# Shaping a nanobody against the chemosensory protein CSP2

How does a binder cover a surface where greasy side chains lie beside charged ones? Burying hydrocarbon is favorable, but taking a charge out of water is costly unless a partner awaits it. That is the problem on CSP2, a chemosensory protein from Olethreutinae moths.

The target sequence: MRLLILLSLGLFAGTMAGDIEDMFKVDPEPLLKDQDKWKVLFECLMDRAPCGEYQIVRDTLPKVLASKCEQCTPEQKEKLDNVVKAYLDKYPKDYAEIMNKYFPKPE

The starting nanobody: EVQLLESGGGLVQPGGSLRLSCAASGFNFDFYEMSWVRQAPGKGPEWVSGISAVLGSTYYADSVKGRFTISRDNSKNTLYLQMNSLRAEDTAVYYCARGGRDDLEELMDRKYRGQGTLVTVSS

A model of the two together, with the target as the first chain:
């Protein structure tokens, strides 16, 4: 009942564009510099630990990657391309585990 | 270890088209940004086009925008470059390379590129 009212009033906070914007508020720089912070996000993405402050990333990133960021602005898409490249370079083994979980090889 | 093999080069008249292919192996192709780099006879290398890994975003040098189209097929581990409206100045050896546009010296490192395929645009 209340959800339908919120949708009709445009107060739905779970819009894909809004979720993407909120996900991009998570600063990638501390994660690249601090392995302990990275491990919190990594274990959250692997569903092995609570996400805490990274819940928006856990809820949004798989959808963004599956849709190839089709609802991202051009700036957001470029930022995500750069972040992916940086994490692959810094944490290649963890990156591979995340990608295998969310994009398993067909064969 | 990175193995890249370009094909599809040849002789073509101005205004013509060619499609280059690059077969990749020895690494997880899906994880990496890929580029085309070219080197004309007697000139330094020039980054031509790139395509990002996960998102598939495409990027082009100004000299080729609107004429060239980069694409990838991750199921076939293959990178493509469709070249239309070819001009004499497009004559070059074209290299497939793993990496992005900000690393041209690394893209030309033989560890990260193939042997190249020659494109000649001449009457």
């Amino acid at each position: 009942m209340r959800l339908l009212i919120l949708l009709s009033l445009g107060l739905f906070a779970g819009t894909m564009a809004g979720d993407i914007e909120d996900m991009f508020k998570v600063d990638p720089e501390p994660l690249l510099k601090d392995q302990d912070k990275w491990k919190v996000l990594f274990e959250c993405l692997m569903d092995r630990a609570p996400c805490g402050e990274y819940q928006i990333v856990r809820d949004t990133l798989p959808k963004v990657l599956a849709s190839k960021c089709e609802q991202c602005t051009p700036e957001q898409k470029e930022k995500l391309d750069n972040v992916v490249k940086a994490y692959l370079d810094k944490y290649p083994k963890d990156y591979a585990e995340i990608m295998n979980k969310y994009f398993p090889k067909p064969e | 270890e990175v193995q890249l093999l370009e094909s599809g080069g040849g002789l073509v008249q101005p205004g013509g088209s060619l499609r280059l292919s690059c077969a990749a192996s020895g690494f997880n192709f899906d994880f990496y940004e890929m580029s085309w780099v070219r080197q004309a006879p007697g000139k330094g290398p020039e980054w031509v086009s790139g395509i990002s890994a996960v998102l598939g975003s495409t990027y082009y040098a100004d000299s080729v925008k609107g004429r060239f189209t980069i694409s990838r097929d991750n199921s076939k581990n293959t990178l493509y470059l469709q070249m239309n409206s070819l001009r004499a100045e497009d004559t070059a050896v074209y290299y497939c390379a793993r990496g992005g546009r900000d690393d041209l010296e690394e893209l030309m490192d033989r560890k990260y590129r193939g042997q190249g395929t020659l494109v000649t645009v001449s009457s």

Residues are numbered sequentially along each chain, not by an antibody scheme. Every structure and binding effect here is a computed estimate, not a measurement.

## Phe31→Ile

The binder's Phe31, in CDR1, rests on target Tyr95, Ala96 and Met99. What's the likely effect of isoleucine here? Likely a large gain in binding, and the edit is carried forward.

Ile31 keeps those contacts and adds a backbone hydrogen bond to Tyr95, while binder Asn28 reaches target Asn100. The smaller side chain probably lets the loop settle better.

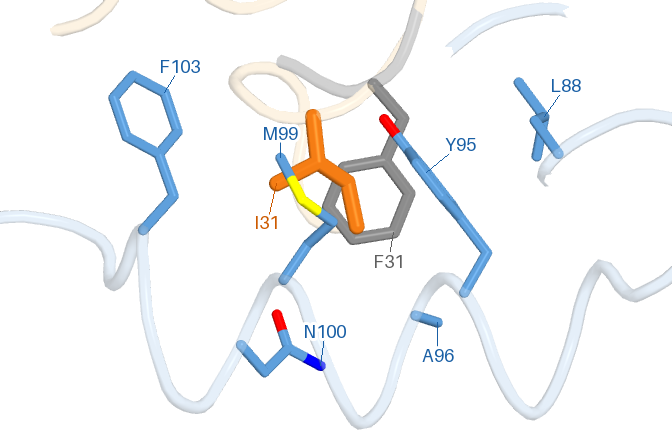
Phe31→Ile, with the old side chain gray, the new one orange, and target residues including Tyr95, Ala96 and Met99 blue. Only one of the repeated predictions is pictured each time, with dashes for its possible hydrogen bonds; the discussion ignores those that don't recur across predictions.

## Glu33→Trp and Gly100→Glu

In the binder, CDR1's Glu33 forms a salt bridge with target Lys85, which CDR3's Gly100 only grazes. With tryptophan and glutamate respectively, is the design better, worse or the same as the best design so far? Far worse, by prediction.

Both new residues touch Lys85, but neither forms a salt bridge. The lost charge pair may explain this, though either edit could contribute.

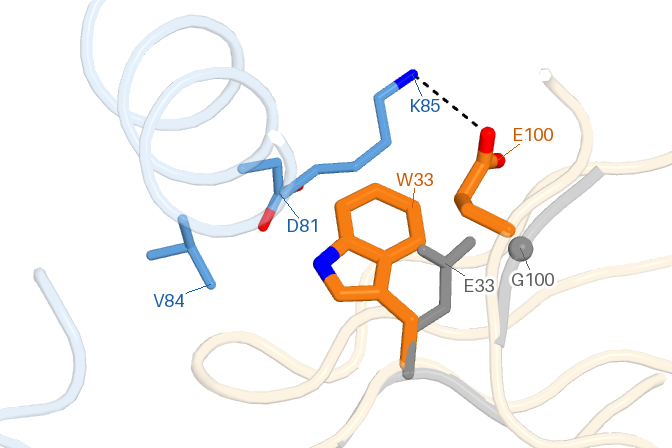
Glu33→Trp and Gly100→Glu beside target Asp81, Val84 and Lys85.

## Ser57→Arg

Ser57, in the binder's CDR2, hydrogen-bonds to target Asp81. Does arginine here hurt? Yes, predicted binding suffers badly.

Arg57 pairs with Asp81 and touches target Glu78, but binder Glu33 loses its bridge to target Lys85. Accommodating the long side chain seems to disturb more than it adds.

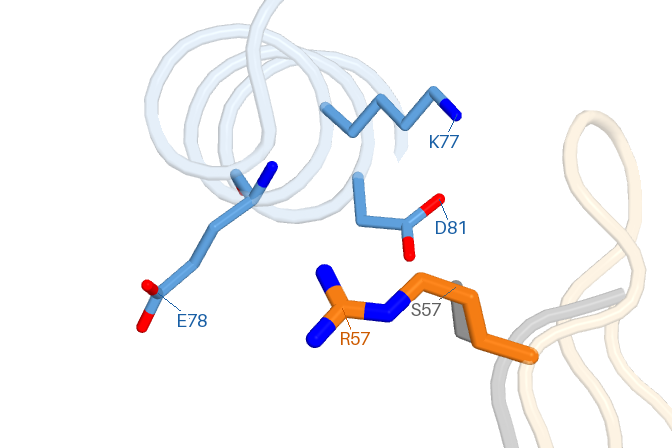
Ser57→Arg near target Lys77, Glu78 and Asp81.

## Leu55→Phe and Asp102→Gly

The binder's Leu55, in CDR2, lies against target Lys68, Lys77, Leu80 and Asp81, and its CDR3 Asp102 pairs with target Lys85. Weaker or stronger, with phenylalanine and glycine? Much weaker, as modelled.

Phe55 adds target Val64 and Cys69, but Gly102 cannot form the salt bridge, and binder Asp30 loses another, to target Lys105. The ring may be shifting the binder, though the edits are not separated here.

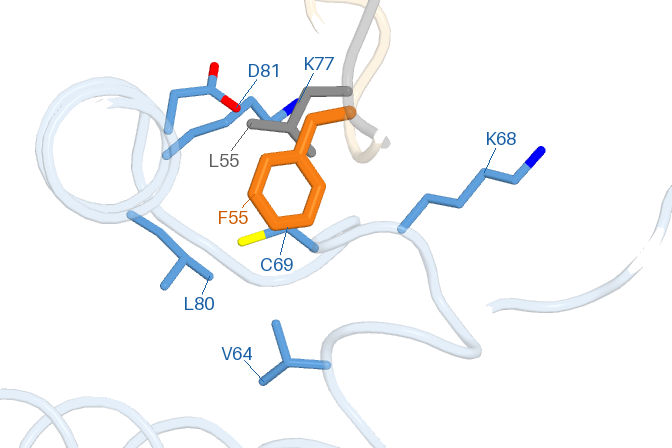
Leu55→Phe among target Val64, Lys68, Cys69 and Leu80.

## Tyr32→Val

Tyr32 of the binder's CDR1 leans on target Leu88. What should we expect from valine? Likely a large loss in binding.

Val32 makes no lasting contact, and neighboring Ile31 stops packing against target Tyr95. Valine is probably too short to fill this space.

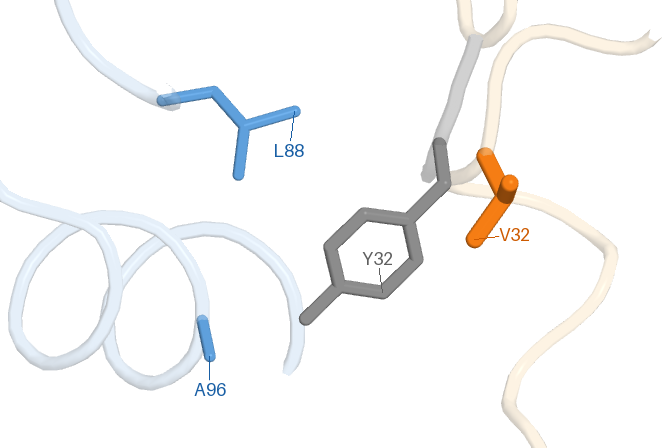
Tyr32→Val with target Leu88 and Ala96.

## Asp30→Met

The binder's Asp30, also in CDR1, forms a salt bridge with target Lys105. Is methionine better, worse or the same? Worse, the prediction says.

Met30 lies along target Phe103, Lys105 and Pro106, but the bridge goes, as do hydrogen bonds from binder Asn74 and Asn77 to Lys105. Nonpolar contact apparently does not repay those losses.

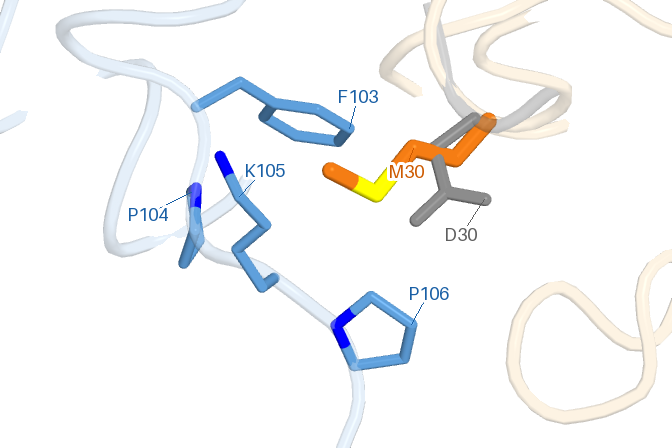
Asp30→Met beside target Phe103, Lys105 and Pro106.

## Ser52→Asp and Val54→Asp

In the binder's CDR2, Ser52 hydrogen-bonds to target Asp81, and Val54 touches target Leu65 and Phe103. Do two aspartates hurt? Yes, they are predicted to hurt greatly.

No reliable bound arrangement emerges, so we have only chemistry to go on. One carboxylate would face another, and the second would sit among hydrophobic groups.

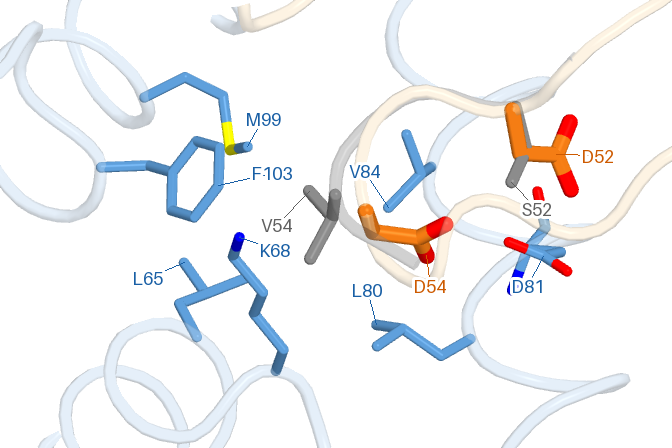
Ser52→Asp and Val54→Asp, laid onto the earlier design's pose, near target Leu65, Asp81 and Phe103.

## Asn28→Gln and Tyr32→Leu

The binder's Asn28, in CDR1, hydrogen-bonds to target Asn100, and its Tyr32 meets target Leu88. Weaker or stronger, with glutamine and leucine? Computed binding is far weaker.

Both contacts survive, so they do not explain the drop. Several binder contacts with target Lys105 disappear, which may contribute.

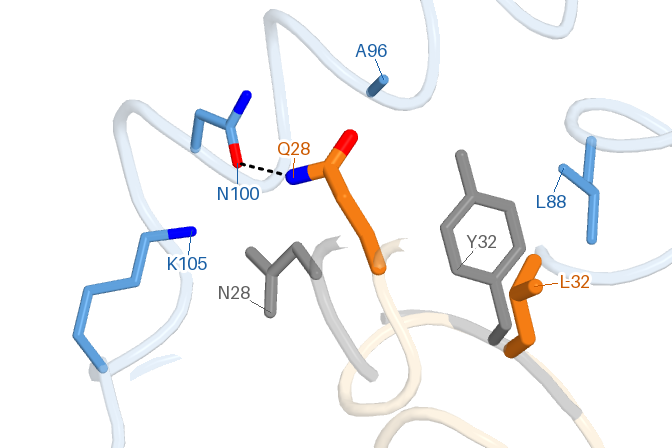
Asn28→Gln and Tyr32→Leu with target Leu88, Asn100 and Lys105.

## Asp102→Met

Binder Asp102 forms a salt bridge with target Lys85. What's the likely effect of methionine? Likely no real change, and the edit is not kept.

Met102 finds no steady partner, so this bridge appears dispensable. That casts suspicion on Phe55 in the earlier design that also removed Asp102.

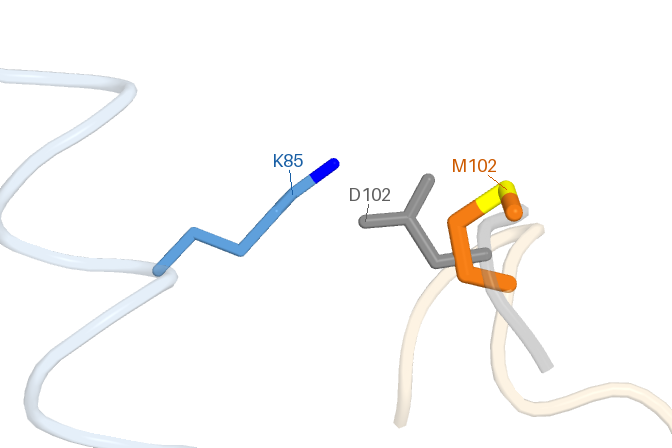
Asp102→Met near target Lys85.

## Asn28→Arg and Ser52→Arg

Binder Asn28 and Ser52 hydrogen-bond to target Asn100 and Asp81, respectively. Are two arginines better, worse or the same? Predicted binding is better, and both join Ile31 in the best design so far.

Arg28 keeps the bond to Asn100 and adds bonds to the backbone of target Met99, Phe103 and Pro104. Arg52 forms a salt bridge with Asp81 and bonds to its backbone. Arginine's reach and multiple hydrogen-bond donors plausibly suit both places, outweighing binder Asp30's lost salt bridge, but neither edit can be credited alone.

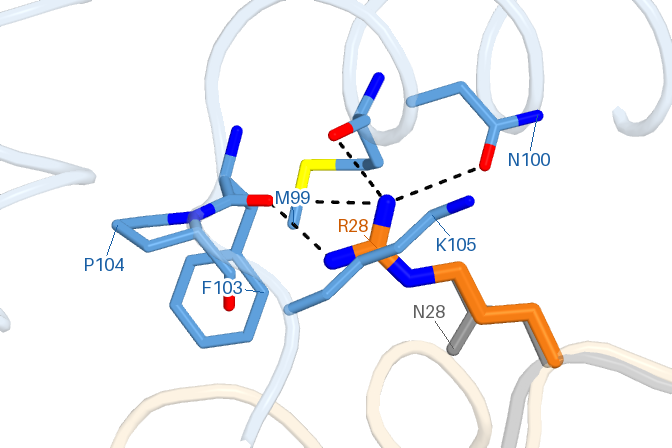
Asn28→Arg beside target Met99, Asn100, Phe103 and Pro104.

## Ile31→Phe

Binder Ile31 sits on target Tyr95, Ala96 and Met99. With the arginines present, does restoring phenylalanine hurt? Yes, modelled binding falls sharply.

The ring now lies against target Met99, Asn100 and Phe103, and binder Arg28 loses its bonds to the backbone of target Met99 and Pro104. Phenylalanine probably crowds the arginine.

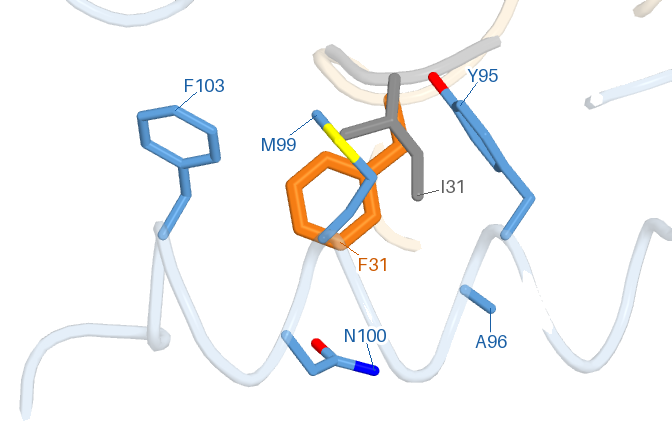
Ile31→Phe among target Tyr95, Met99, Asn100 and Phe103.

## Val54→Asn

The binder's Val54 now touches target Val84 and Phe103. Weaker or stronger, with asparagine? Much weaker, by prediction.

The binder can no longer be placed with confidence. An amide likely gives up water here without finding hydrogen-bond partners.

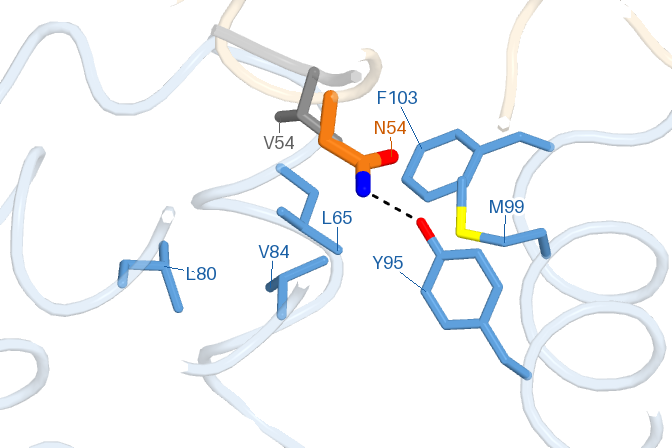
Val54→Asn with target Leu65, Val84 and Phe103.

## Arg28→Asn and Arg52→Thr

Binder Arg28 holds the target backbone around Asn100, and binder Arg52 pairs with target Asp81. What are asparagine and threonine likely to bring? A large predicted loss.

Asn28 and Thr52 still hydrogen-bond to Asn100 and Asp81, but the backbone bonds and salt bridge vanish. This supports the value of the arginines as a pair.

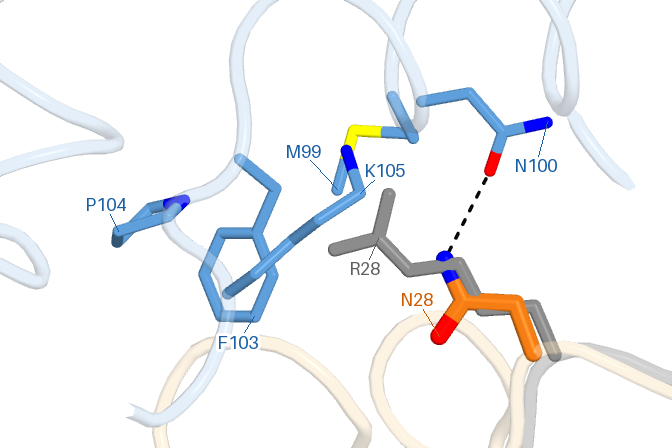
Arg28→Asn near target Met99, Asn100 and Pro104.

## Glu33→Gln and Tyr59→Trp

The binder's Glu33 pairs with target Lys85, and its Tyr59, in CDR2, hydrogen-bonds to target Asp81. Are glutamine and tryptophan better, worse or the same? Worse, as computed.

Gln33 only brushes the target, and Trp59 holds nothing steadily. Binder Asp102 picks up a bridge to Lys85, which may be a poor substitute for Glu33's.

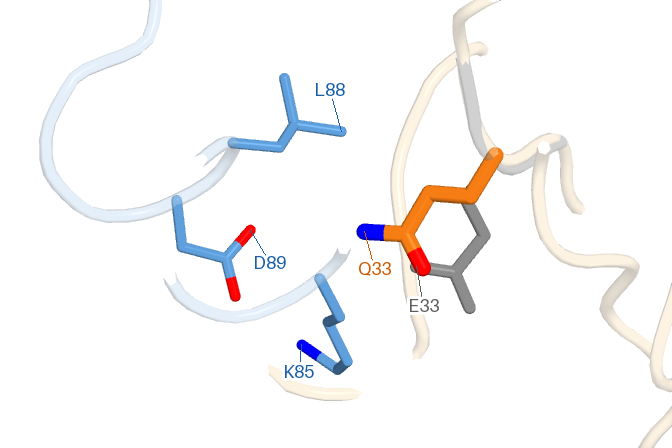
Glu33→Gln beside target Lys85, Leu88 and Asp89.

## Glu33→Arg and Arg52→Tyr

Binder Glu33 and Arg52 complement the charges of target Lys85 and Asp81. Does changing them to arginine and tyrosine hurt? Yes, expected binding drops steeply.

Arg33 pairs with target Asp89 but puts positive charge beside Lys85, while Tyr52 touches Lys85 and leaves Asp81. Repulsion and the loss of both original bridges probably outweigh the new one.

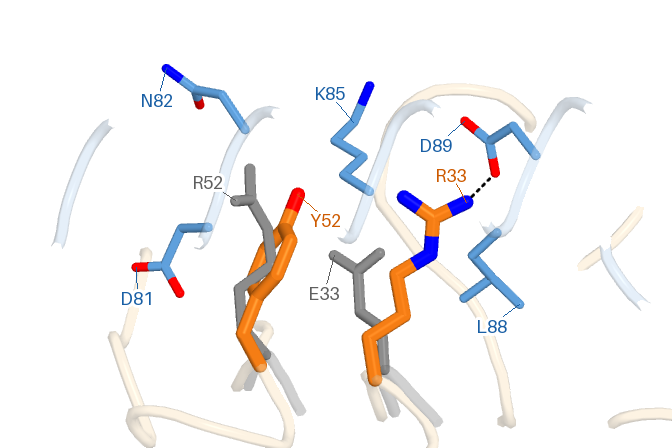
Glu33→Arg and Arg52→Tyr with target Asp81, Lys85 and Asp89.

## Arg28→Thr and Ser57→Tyr

Binder Arg28 bonds to target Asn100 and the nearby backbone, and binder Ser57 to target Asp81. Weaker or stronger, with threonine and tyrosine? Far weaker, in the prediction.

Thr28 scarcely reaches the target. Tyr57 rests against target Lys77 and Asp81, but neither it nor binder Tyr59 hydrogen-bonds there. One residue seems too short and the other too bulky.

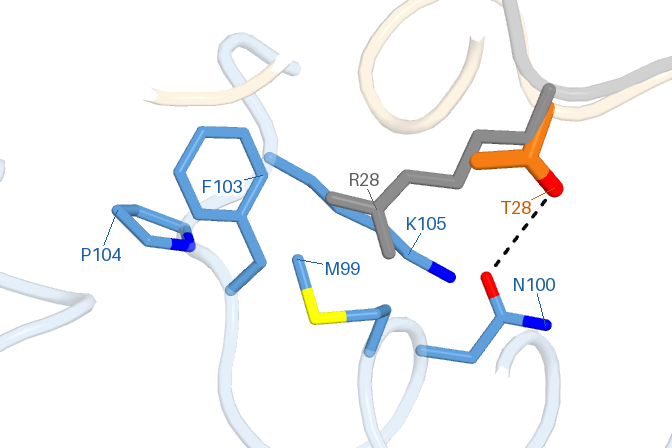
Arg28→Thr near target Asn100, Phe103 and Lys105.

## Ile31→Glu

Binder Ile31 covers target Tyr95, Ala96 and Met99. What's the likely effect of glutamate? Likely a severe loss in binding.

The complex is too uncertain to read contacts from. Burying a charge on this largely nonpolar patch is the probable cost.

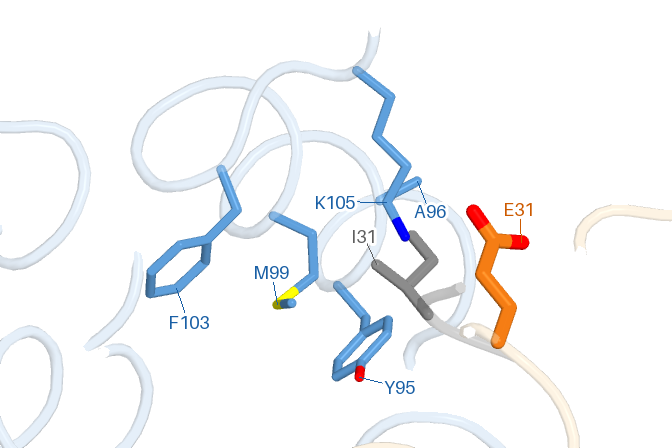
Ile31→Glu with target Tyr95, Ala96 and Met99.

## Tyr59→Asn

Binder Tyr59 hydrogen-bonds to target Asp81. Is asparagine better, worse or the same? Predicted binding is about the same, and tyrosine stays.

Asn59 keeps no stable contact, so that bond seems optional. This points toward Glu33→Gln in the earlier paired loss, although Trp59's bulk could also have mattered.

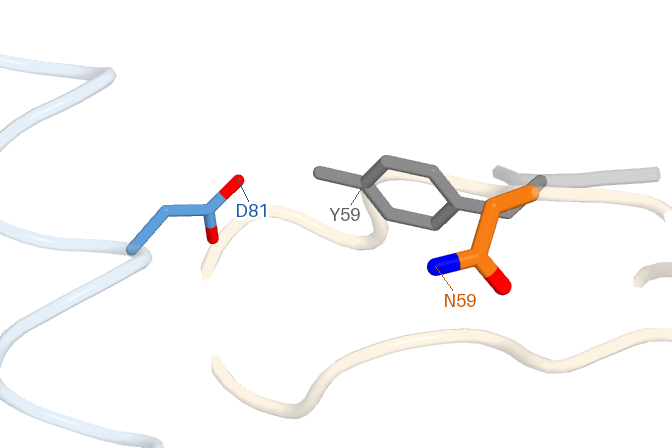
Tyr59→Asn near target Asp81.

## What CSP2 asks of a binder

The best design overall carries Asn28→Arg, Phe31→Ile and Ser52→Arg, and is predicted to bind far better than the start.

Its sequence: EVQLLESGGGLVQPGGSLRLSCAASGFRFDIYEMSWVRQAPGKGPEWVSGIRAVLGSTYYADSVKGRFTISRDNSKNTLYLQMNSLRAEDTAVYYCARGGRDDLEELMDRKYRGQGTLVTVSS

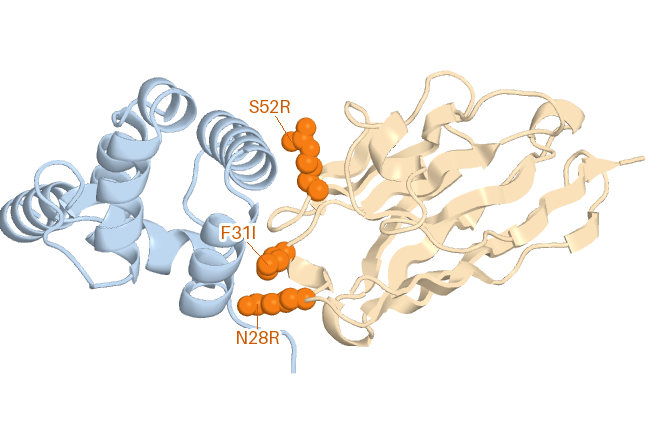
The final complex, with the target pale blue, the binder pale orange and the side chains changed from the start as orange spheres.

The predictions favor an interface carried by CDR1 and CDR2, with hydrophobic side chains of fitting size. Binder Ile31 covers target Tyr95, Ala96 and Met99, Val54 meets target Val84 and Phe103, Tyr32 reaches target Leu88, and leucine probably suits position 55.

Around these they favor matched polar groups: Arg28 on the target backbone together with Arg52 at target Asp81, a small Ser57 beside that same acid, and probably a negative Glu33 opposite target Lys85. Binder positions 59 and 102 look more forgiving.

They disfavor charge or an aromatic ring at binder position 31, polar groups at 54, shortening at 32, bulk at 57 and methionine at 30. A new contact deserves caution whenever making it displaces others.